# Side-chain swaps in a minibinder against a GyrI-like protein

The target is a GyrI-like domain-containing protein from Oceanidesulfovibrio.

Target sequence: MNVEIVKVGPKKLACVRHAGPYQESFKAWGSLMARAASKGLQRPEAKYLGFSHDDPNVTPAAELRYDACITVHDGAEGDGDVQISELVGGEYAKYLHKGPYDGLMKVYSNLYTKWLPESGREARHEPPFGKCLNDPNSTPPEDLLTEVYIPLE

Starting binder: DRLKEAADVMKEVAREYDLGEETEEALDEVKDRAPEMSDEEKEFTLKMWLLFAMMFGFRRLYDFVRRR

Folding the sequences together gives this model.
Amino acid sequence: MNVEIVKVGPKKLACVRHAGPYQESFKAWGSLMARAASKGLQRPEAKYLGFSHDDPNVTPAAELRYDACITVHDGAEGDGDVQISELVGGEYAKYLHKGPYDGLMKVYSNLYTKWLPESGREARHEPPFGKCLNDPNSTPPEDLLTEVYIPLE
Amino acid sequence: DRLKEAADVMKEVAREYDLGEETEEALDEVKDRAPEMSDEEKEFTLKMWLLFAMMFGFRRLYDFVRRR
């Protein structure tokens, strides 16, 4: 498991929340993709981040919180379900996942239950997130790349 | 307009998977904005909707946007 420790700067985000099973996070993403286009939030440098706030082993499925987010400039304002938040800066464990997006829950499980205990590091309480990397015009779906970030103390 | 057609396919996805009325309204707003959007903004939008289709396996949207 190739994990890199990186320093991430804070960043302003516009987000749409999904409350419910993480398998239904496509609802937040679909809403974000439509609303970003309607509001003109999509810029060439924008990054797309997905935050999983709750542990499914502890939190009932109907109460799980997922945020589908786009990075925005400092002057951006929320609207309706689109809320402004911030990526917390600091150290993160970064892991490159190749494959379907629905494989991310297993990646999170491996990082928290296997890598993190062996690393001697401790996780911060902020949510882990996935960052989408691909240029979709040049990449088939089976080659989807997602950087997974775990916040470290 | 290719973006308008993609928005209609995206609305079909929104209805089929219950993404909510506000999502459908946003897609109608995209269609209204499309004539005023630059070519670059349209391409970024289509690229991101292609990414969405890749992430979640929405084959019809993927095939439509990928074709150009």

All structures and binding outcomes here are computed, with no measurements behind them.

## Round 1: methionine in place of Val30, glutamate in place of Phe56

Given these swaps, the binder will likely bind far worse than its parent, the starting design. Binder Val30 rests against target Ala37 and Ser38, and binder Phe56 against target Ser25, Phe26, Trp29 and Tyr101. The variant has no reliable pose. A charge among those rings is plausibly costly, though neither swap is tested alone.

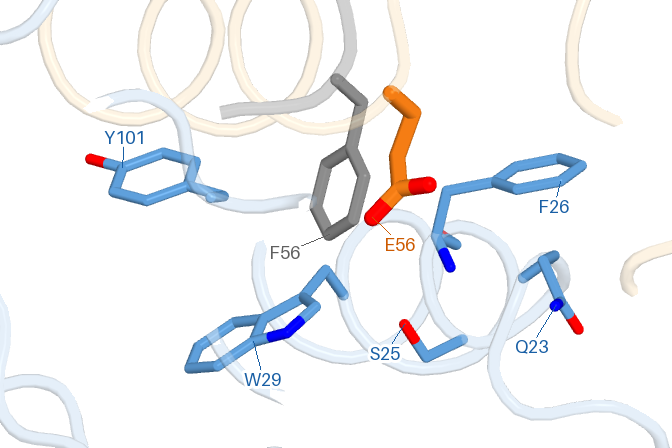
Glutamate in place of Phe56 near target Phe26, Trp29 and Tyr101, with the old side chain gray, the new one orange and target residues blue. These views use one predicted model apiece and draw its polar contacts as dashes; the discussion ignores those that don't recur across predictions.

## Round 2: leucine in place of Thr45, glycine in place of Tyr62

Due to these swaps, the predicted interaction is severely undermined, and the binder's placement becomes uncertain. Leucine cannot reproduce the hydrogen bond from binder Thr45 to target Gln42, and glycine lacks the ring that meets target Pro141. Either loss could matter.

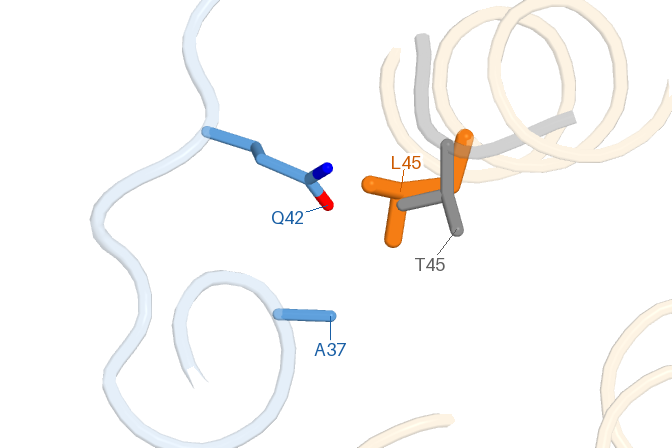
Leucine in place of Thr45, beside target Ala37 and Gln42.

## Round 3: phenylalanine in place of Trp49, leucine in place of Phe52

This variant is predicted to be a much worse binder than the parent. Binder Trp49 lies against target Met33 and Ala37 and hydrogen-bonds to the Met33 backbone, while binder Phe52 covers target Phe26, Trp29, Gly30 and Met33. No dependable pose emerges. Phenylalanine lacks tryptophan's ring NH donor, which may contribute.

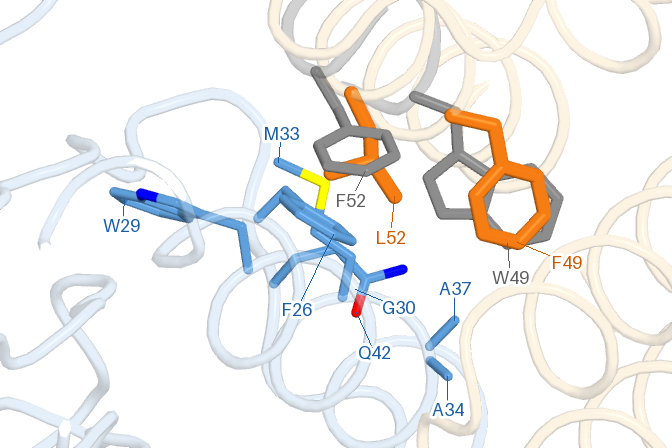
Phenylalanine in place of Trp49 and leucine in place of Phe52, near target Trp29, Met33 and Ala37.

## Round 4: glycine in place of Asp18

Relative to the parent, this swap strengthens the modelled association. Either residue in this binder loop only grazes target Lys27, and binder Met10 loses its packing against target Gly30, so contacts do not explain the gain. Glycine may let the loop turn more easily. This variant becomes the parent.

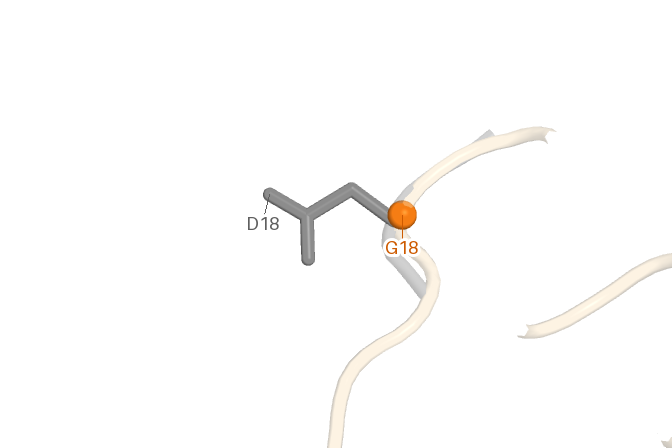
Glycine in place of Asp18, with no target residue close enough to draw.

## Round 5: leucine in place of Thr23, alanine in place of Phe44

Computed verdict on this pair: a large loss. In the binder's second helix, position 23 shifts from target Ser31 to Gly30 and Ala34. In the third, alanine hardly reaches target Gln42, Arg43 and Pro44, which phenylalanine covers. Added bulk at one site or lost coverage at the other could be responsible.

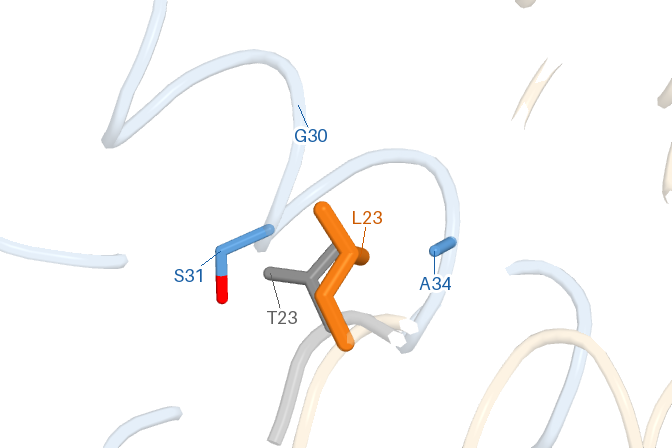
Leucine in place of Thr23, near target Gly30, Ser31 and Ala34.

## Round 6: tyrosine in place of Leu19

This swap is worth a look because it sharply impairs predicted binding. The binder's loop residue Leu19 fits against target Phe26, Lys27 and Gly30, whereas the variant cannot be placed with confidence. A rigid, hydroxyl-tipped ring may be too large to sit so close to the target helix.

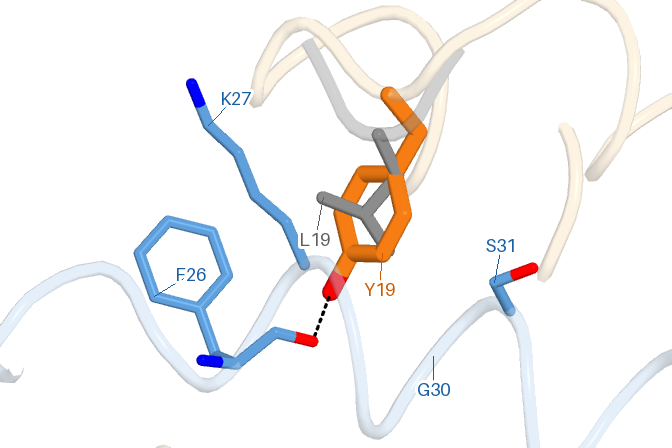
Tyrosine in place of Leu19, beside target Phe26, Lys27 and Gly30.

## Round 7: proline in place of Ala26, tyrosine in place of Arg66

If the binder takes both swaps, it will likely bind far worse. Binder Ala26 touches target Ala34 and Arg35, and binder Arg66 hydrogen-bonds to the backbone of target Pro136 and Asn137. The variant's pose is unresolved. Proline may distort the second helix, and tyrosine may not reproduce those bonds.

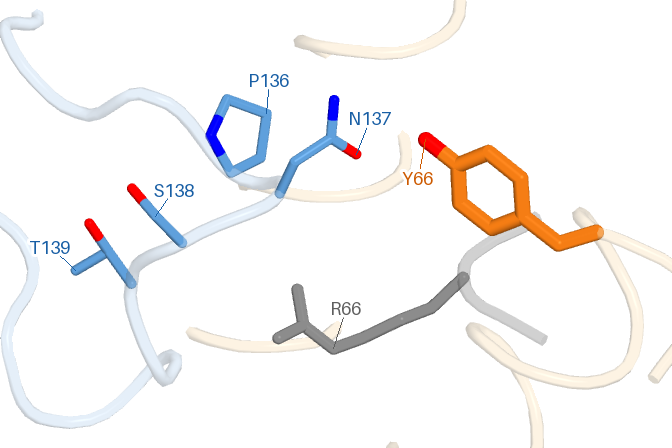
Tyrosine in place of Arg66, laid onto the parent's pose near target Pro136 and Asn137.

## Round 8: leucine in place of Phe52, histidine in place of Phe58

These swaps badly undermine the modelled interaction. Both binder phenylalanines touch target Phe26, and the variant finds no trustworthy pose. The more polar histidine may suit that ring poorly, or losing two of its partners at once may be too much.

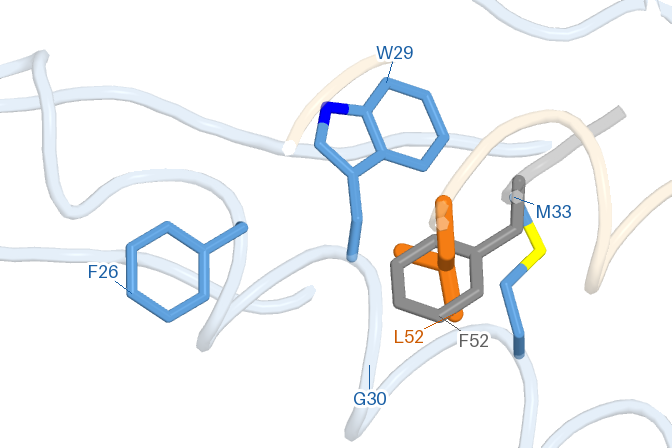
Leucine in place of Phe52, near target Phe26, Trp29, Gly30 and Met33.

## Round 9: glutamate in place of Lys47

The variant is expected to be a far worse binder than the parent. Lysine leans on target Pro136, whereas glutamate hydrogen-bonds to target Asn137. Binder Met54 and Met55 also lose contact with target Thr139 and Trp29, respectively. A negative charge near target Asp135 may outweigh the new bond.

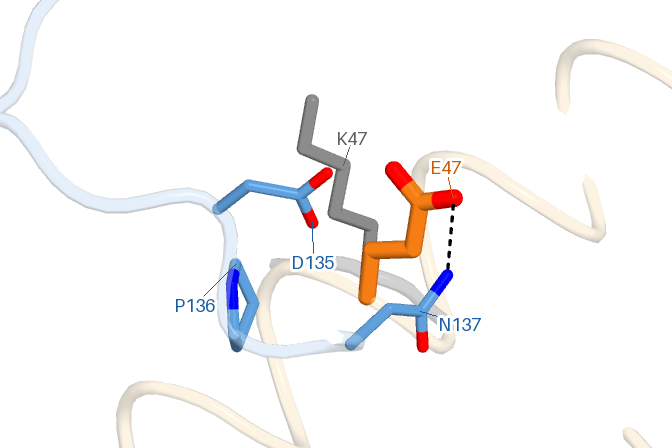
Glutamate in place of Lys47, beside target Asp135, Pro136 and Asn137.

## Round 10: methionine in place of Leu19, valine in place of Phe44

Compared with the parent, this pair strengthens the predicted association. Methionine keeps target Phe26 and Lys27 but loses Gly30. Valine still covers target Gln42, Arg43 and Pro44, and binder Met48 gains target Ala36. A flexible chain seems to fit at 19, and a ring seems unnecessary at 44, though the credit cannot be divided. Both swaps carry forward.

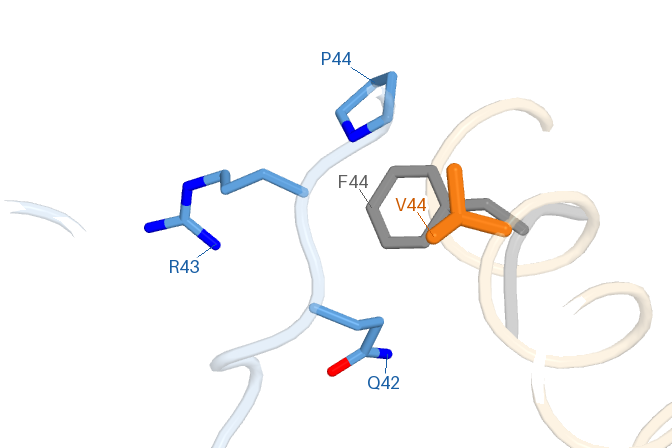
Valine in place of Phe44, beside target Gln42, Arg43 and Pro44.

## Round 11: leucine in place of Phe52, lysine in place of Arg66

Computed verdict on these two: a gain. Leucine retains target Trp29, Gly30 and Met33 while giving up Phe26. Lysine hydrogen-bonds to the backbone of target Pro136 and Asn137, where this parent's arginine reaches only Pro136. Binder Lys47 gains target Asp135, and binder Met19 trades target Lys27 for Gly30.

Both swaps enter the parent. Since leucine is tolerated here, its companion swaps may explain rounds 3 and 8, although those parents differ.

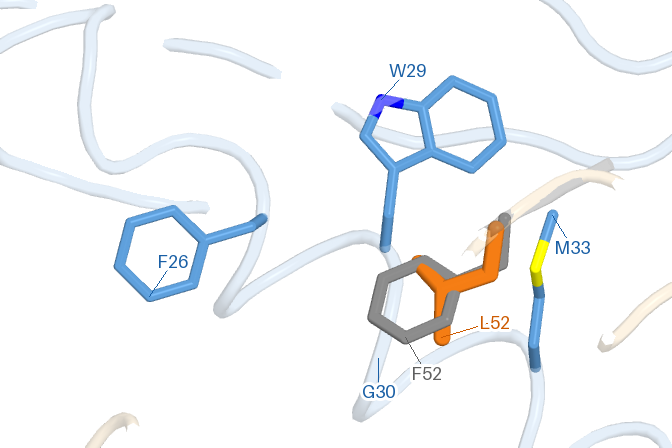
Leucine in place of Phe52, with target Phe26, Trp29, Gly30 and Met33.

## Round 12: glutamine in place of Met10, arginine in place of Lys47

This pair merits a look because it impairs predicted binding. Binder position 10 only brushes the target either way. Binder Lys47 lies against target Asp135 and Pro136 and forms a salt bridge with the aspartate, while arginine merely skims that loop. Positive charge alone may not suffice, though glutamine could share the blame.

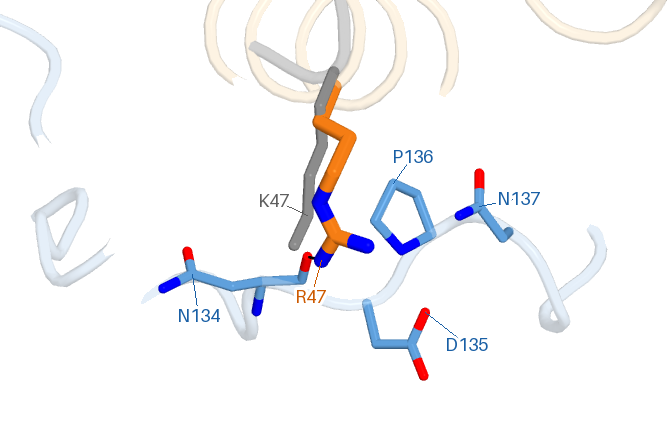
Arginine in place of Lys47, along target Asn134 to Asn137.

## Round 13: glutamate in place of Arg33, glycine in place of Met48

With these swaps, the binder will likely bind much worse. Binder Arg33 hydrogen-bonds to the backbone of target Ala37 and touches Ser38, but glutamate makes no lasting contact. Binder Met48 nestles among target Met33, Ala36, Gln42 and Tyr48. Glycine scarcely reaches that patch, probably leaving a gap and perhaps loosening the third helix.

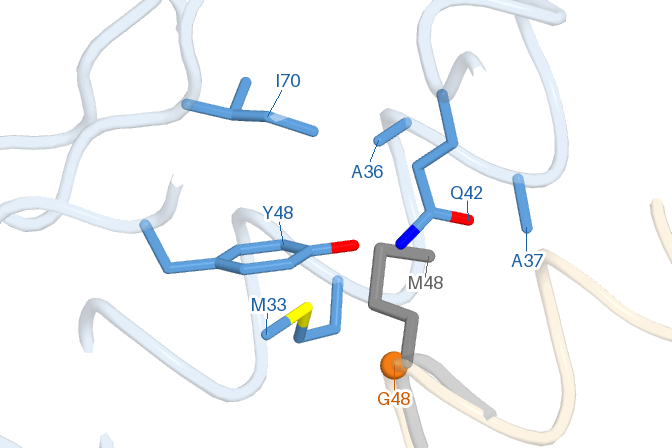
Glycine in place of Met48, among target Met33, Ala36, Gln42 and Tyr48.

## Round 14: alanine in place of Val30, phenylalanine in place of Lys47

Due to this pair, the computed interaction is undermined. Alanine keeps target Ala37 but loses Ser38. Phenylalanine keeps target Pro136 but gives up the salt bridge to Asp135, and binder Leu50 loses target Asn137. Thinner packing and the missing charge pair may both contribute.

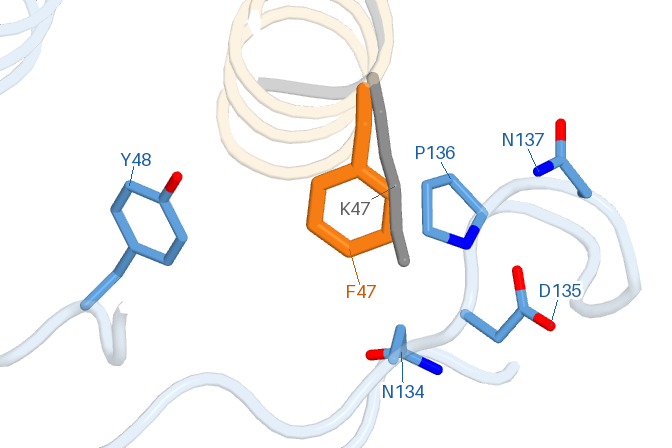
Phenylalanine in place of Lys47, near target Tyr48, Asp135 and Pro136.

## Round 15: aspartate in place of Glu40, valine in place of Leu50

This variant is modelled as a worse binder than the parent. Aspartate loses glutamate's contact with target Pro44, and valine retains target Pro136 but not Asn137. Binder Met19 also leaves target Phe26. Both swaps shorten a side chain while preserving its character, suggesting that reach matters.

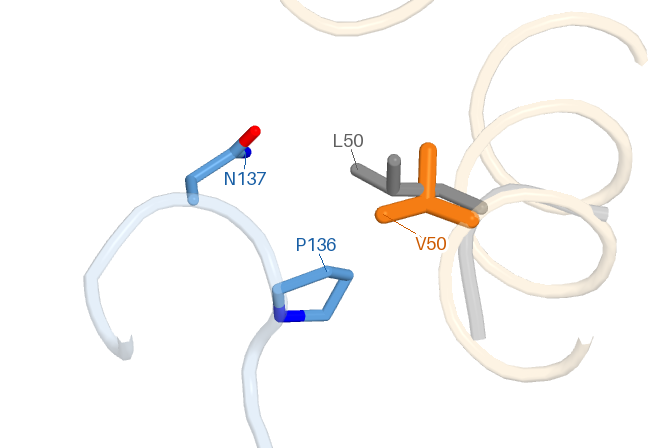
Valine in place of Leu50, beside target Pro136 and Asn137.

## Round 16: glutamate in place of Ala26, leucine in place of Phe58

Relative to the parent, these swaps greatly weaken the predicted association. Glutamate keeps alanine's contacts and adds a salt bridge to target Arg35 and a hydrogen bond to target Ser38. However, leucine loses target Phe26, and binder Thr23 loses target Ser31. The new polar bonds may not repay the lost packing.

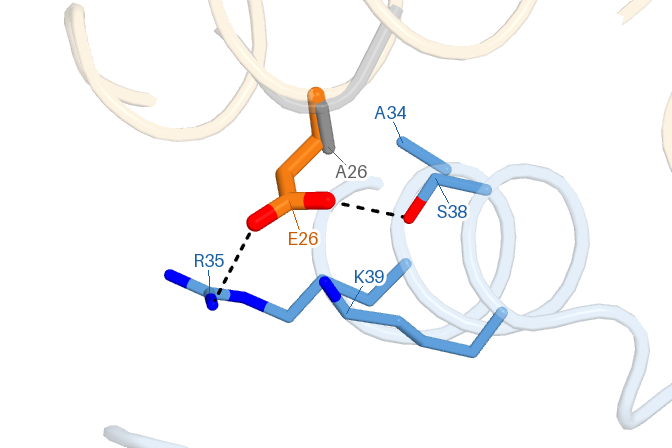
Glutamate in place of Ala26, near target Ala34, Arg35 and Ser38.

## The final design

The best design comes from round 11 and is predicted to bind far better than the start, with a confidently modelled interface. It carries glycine in place of Asp18, methionine in place of Leu19, valine in place of Phe44, leucine in place of Phe52 and lysine in place of Arg66.

Final binder: DRLKEAADVMKEVAREYGMGEETEEALDEVKDRAPEMSDEEKEVTLKMWLLLAMMFGFRRLYDFVKRR

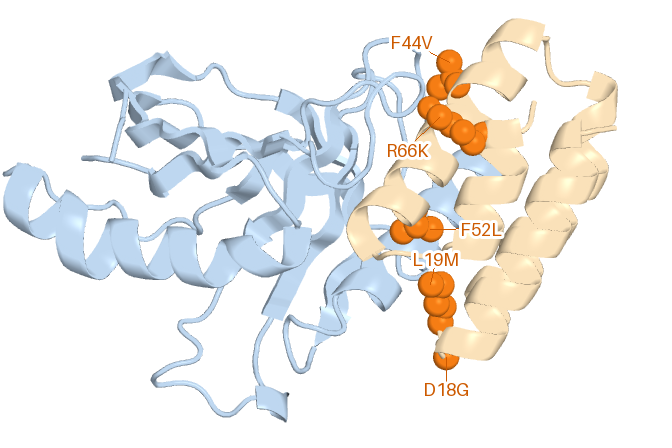
The final complex, with the target pale blue, the binder pale orange and side chains that differ from the start as orange spheres.

## What this target wants

The predictions favor a largely hydrophobic third helix. Binder Met48, Trp49 and Leu52 gather around target Met33, while binder Met55 and Phe56 meet target Trp29 and Tyr101. Just beyond, binder Phe58 supplies a ring against target Phe26. In the second helix, compact Thr23, Ala26 and Val30 line the target helix from Ser31 to Ser38.

Around this core, they favor binder Lys47 opposite target Asp135, binder Thr45 bonding to target Gln42, and donors to the target backbone at binder positions 33, 49 and 66. Elsewhere on the binder, they favor glycine at 18, a flexible nonpolar chain at 19, and enough reach at 40, 44, 50 and 62 to meet the target's loop prolines.

They disfavor tyrosine at binder position 19 and glutamate at 47, each tested alone. Paired swaps argue, less specifically, against charge at 56, glycine or proline at helical contact sites, and exchanging established packing for new polar bonds.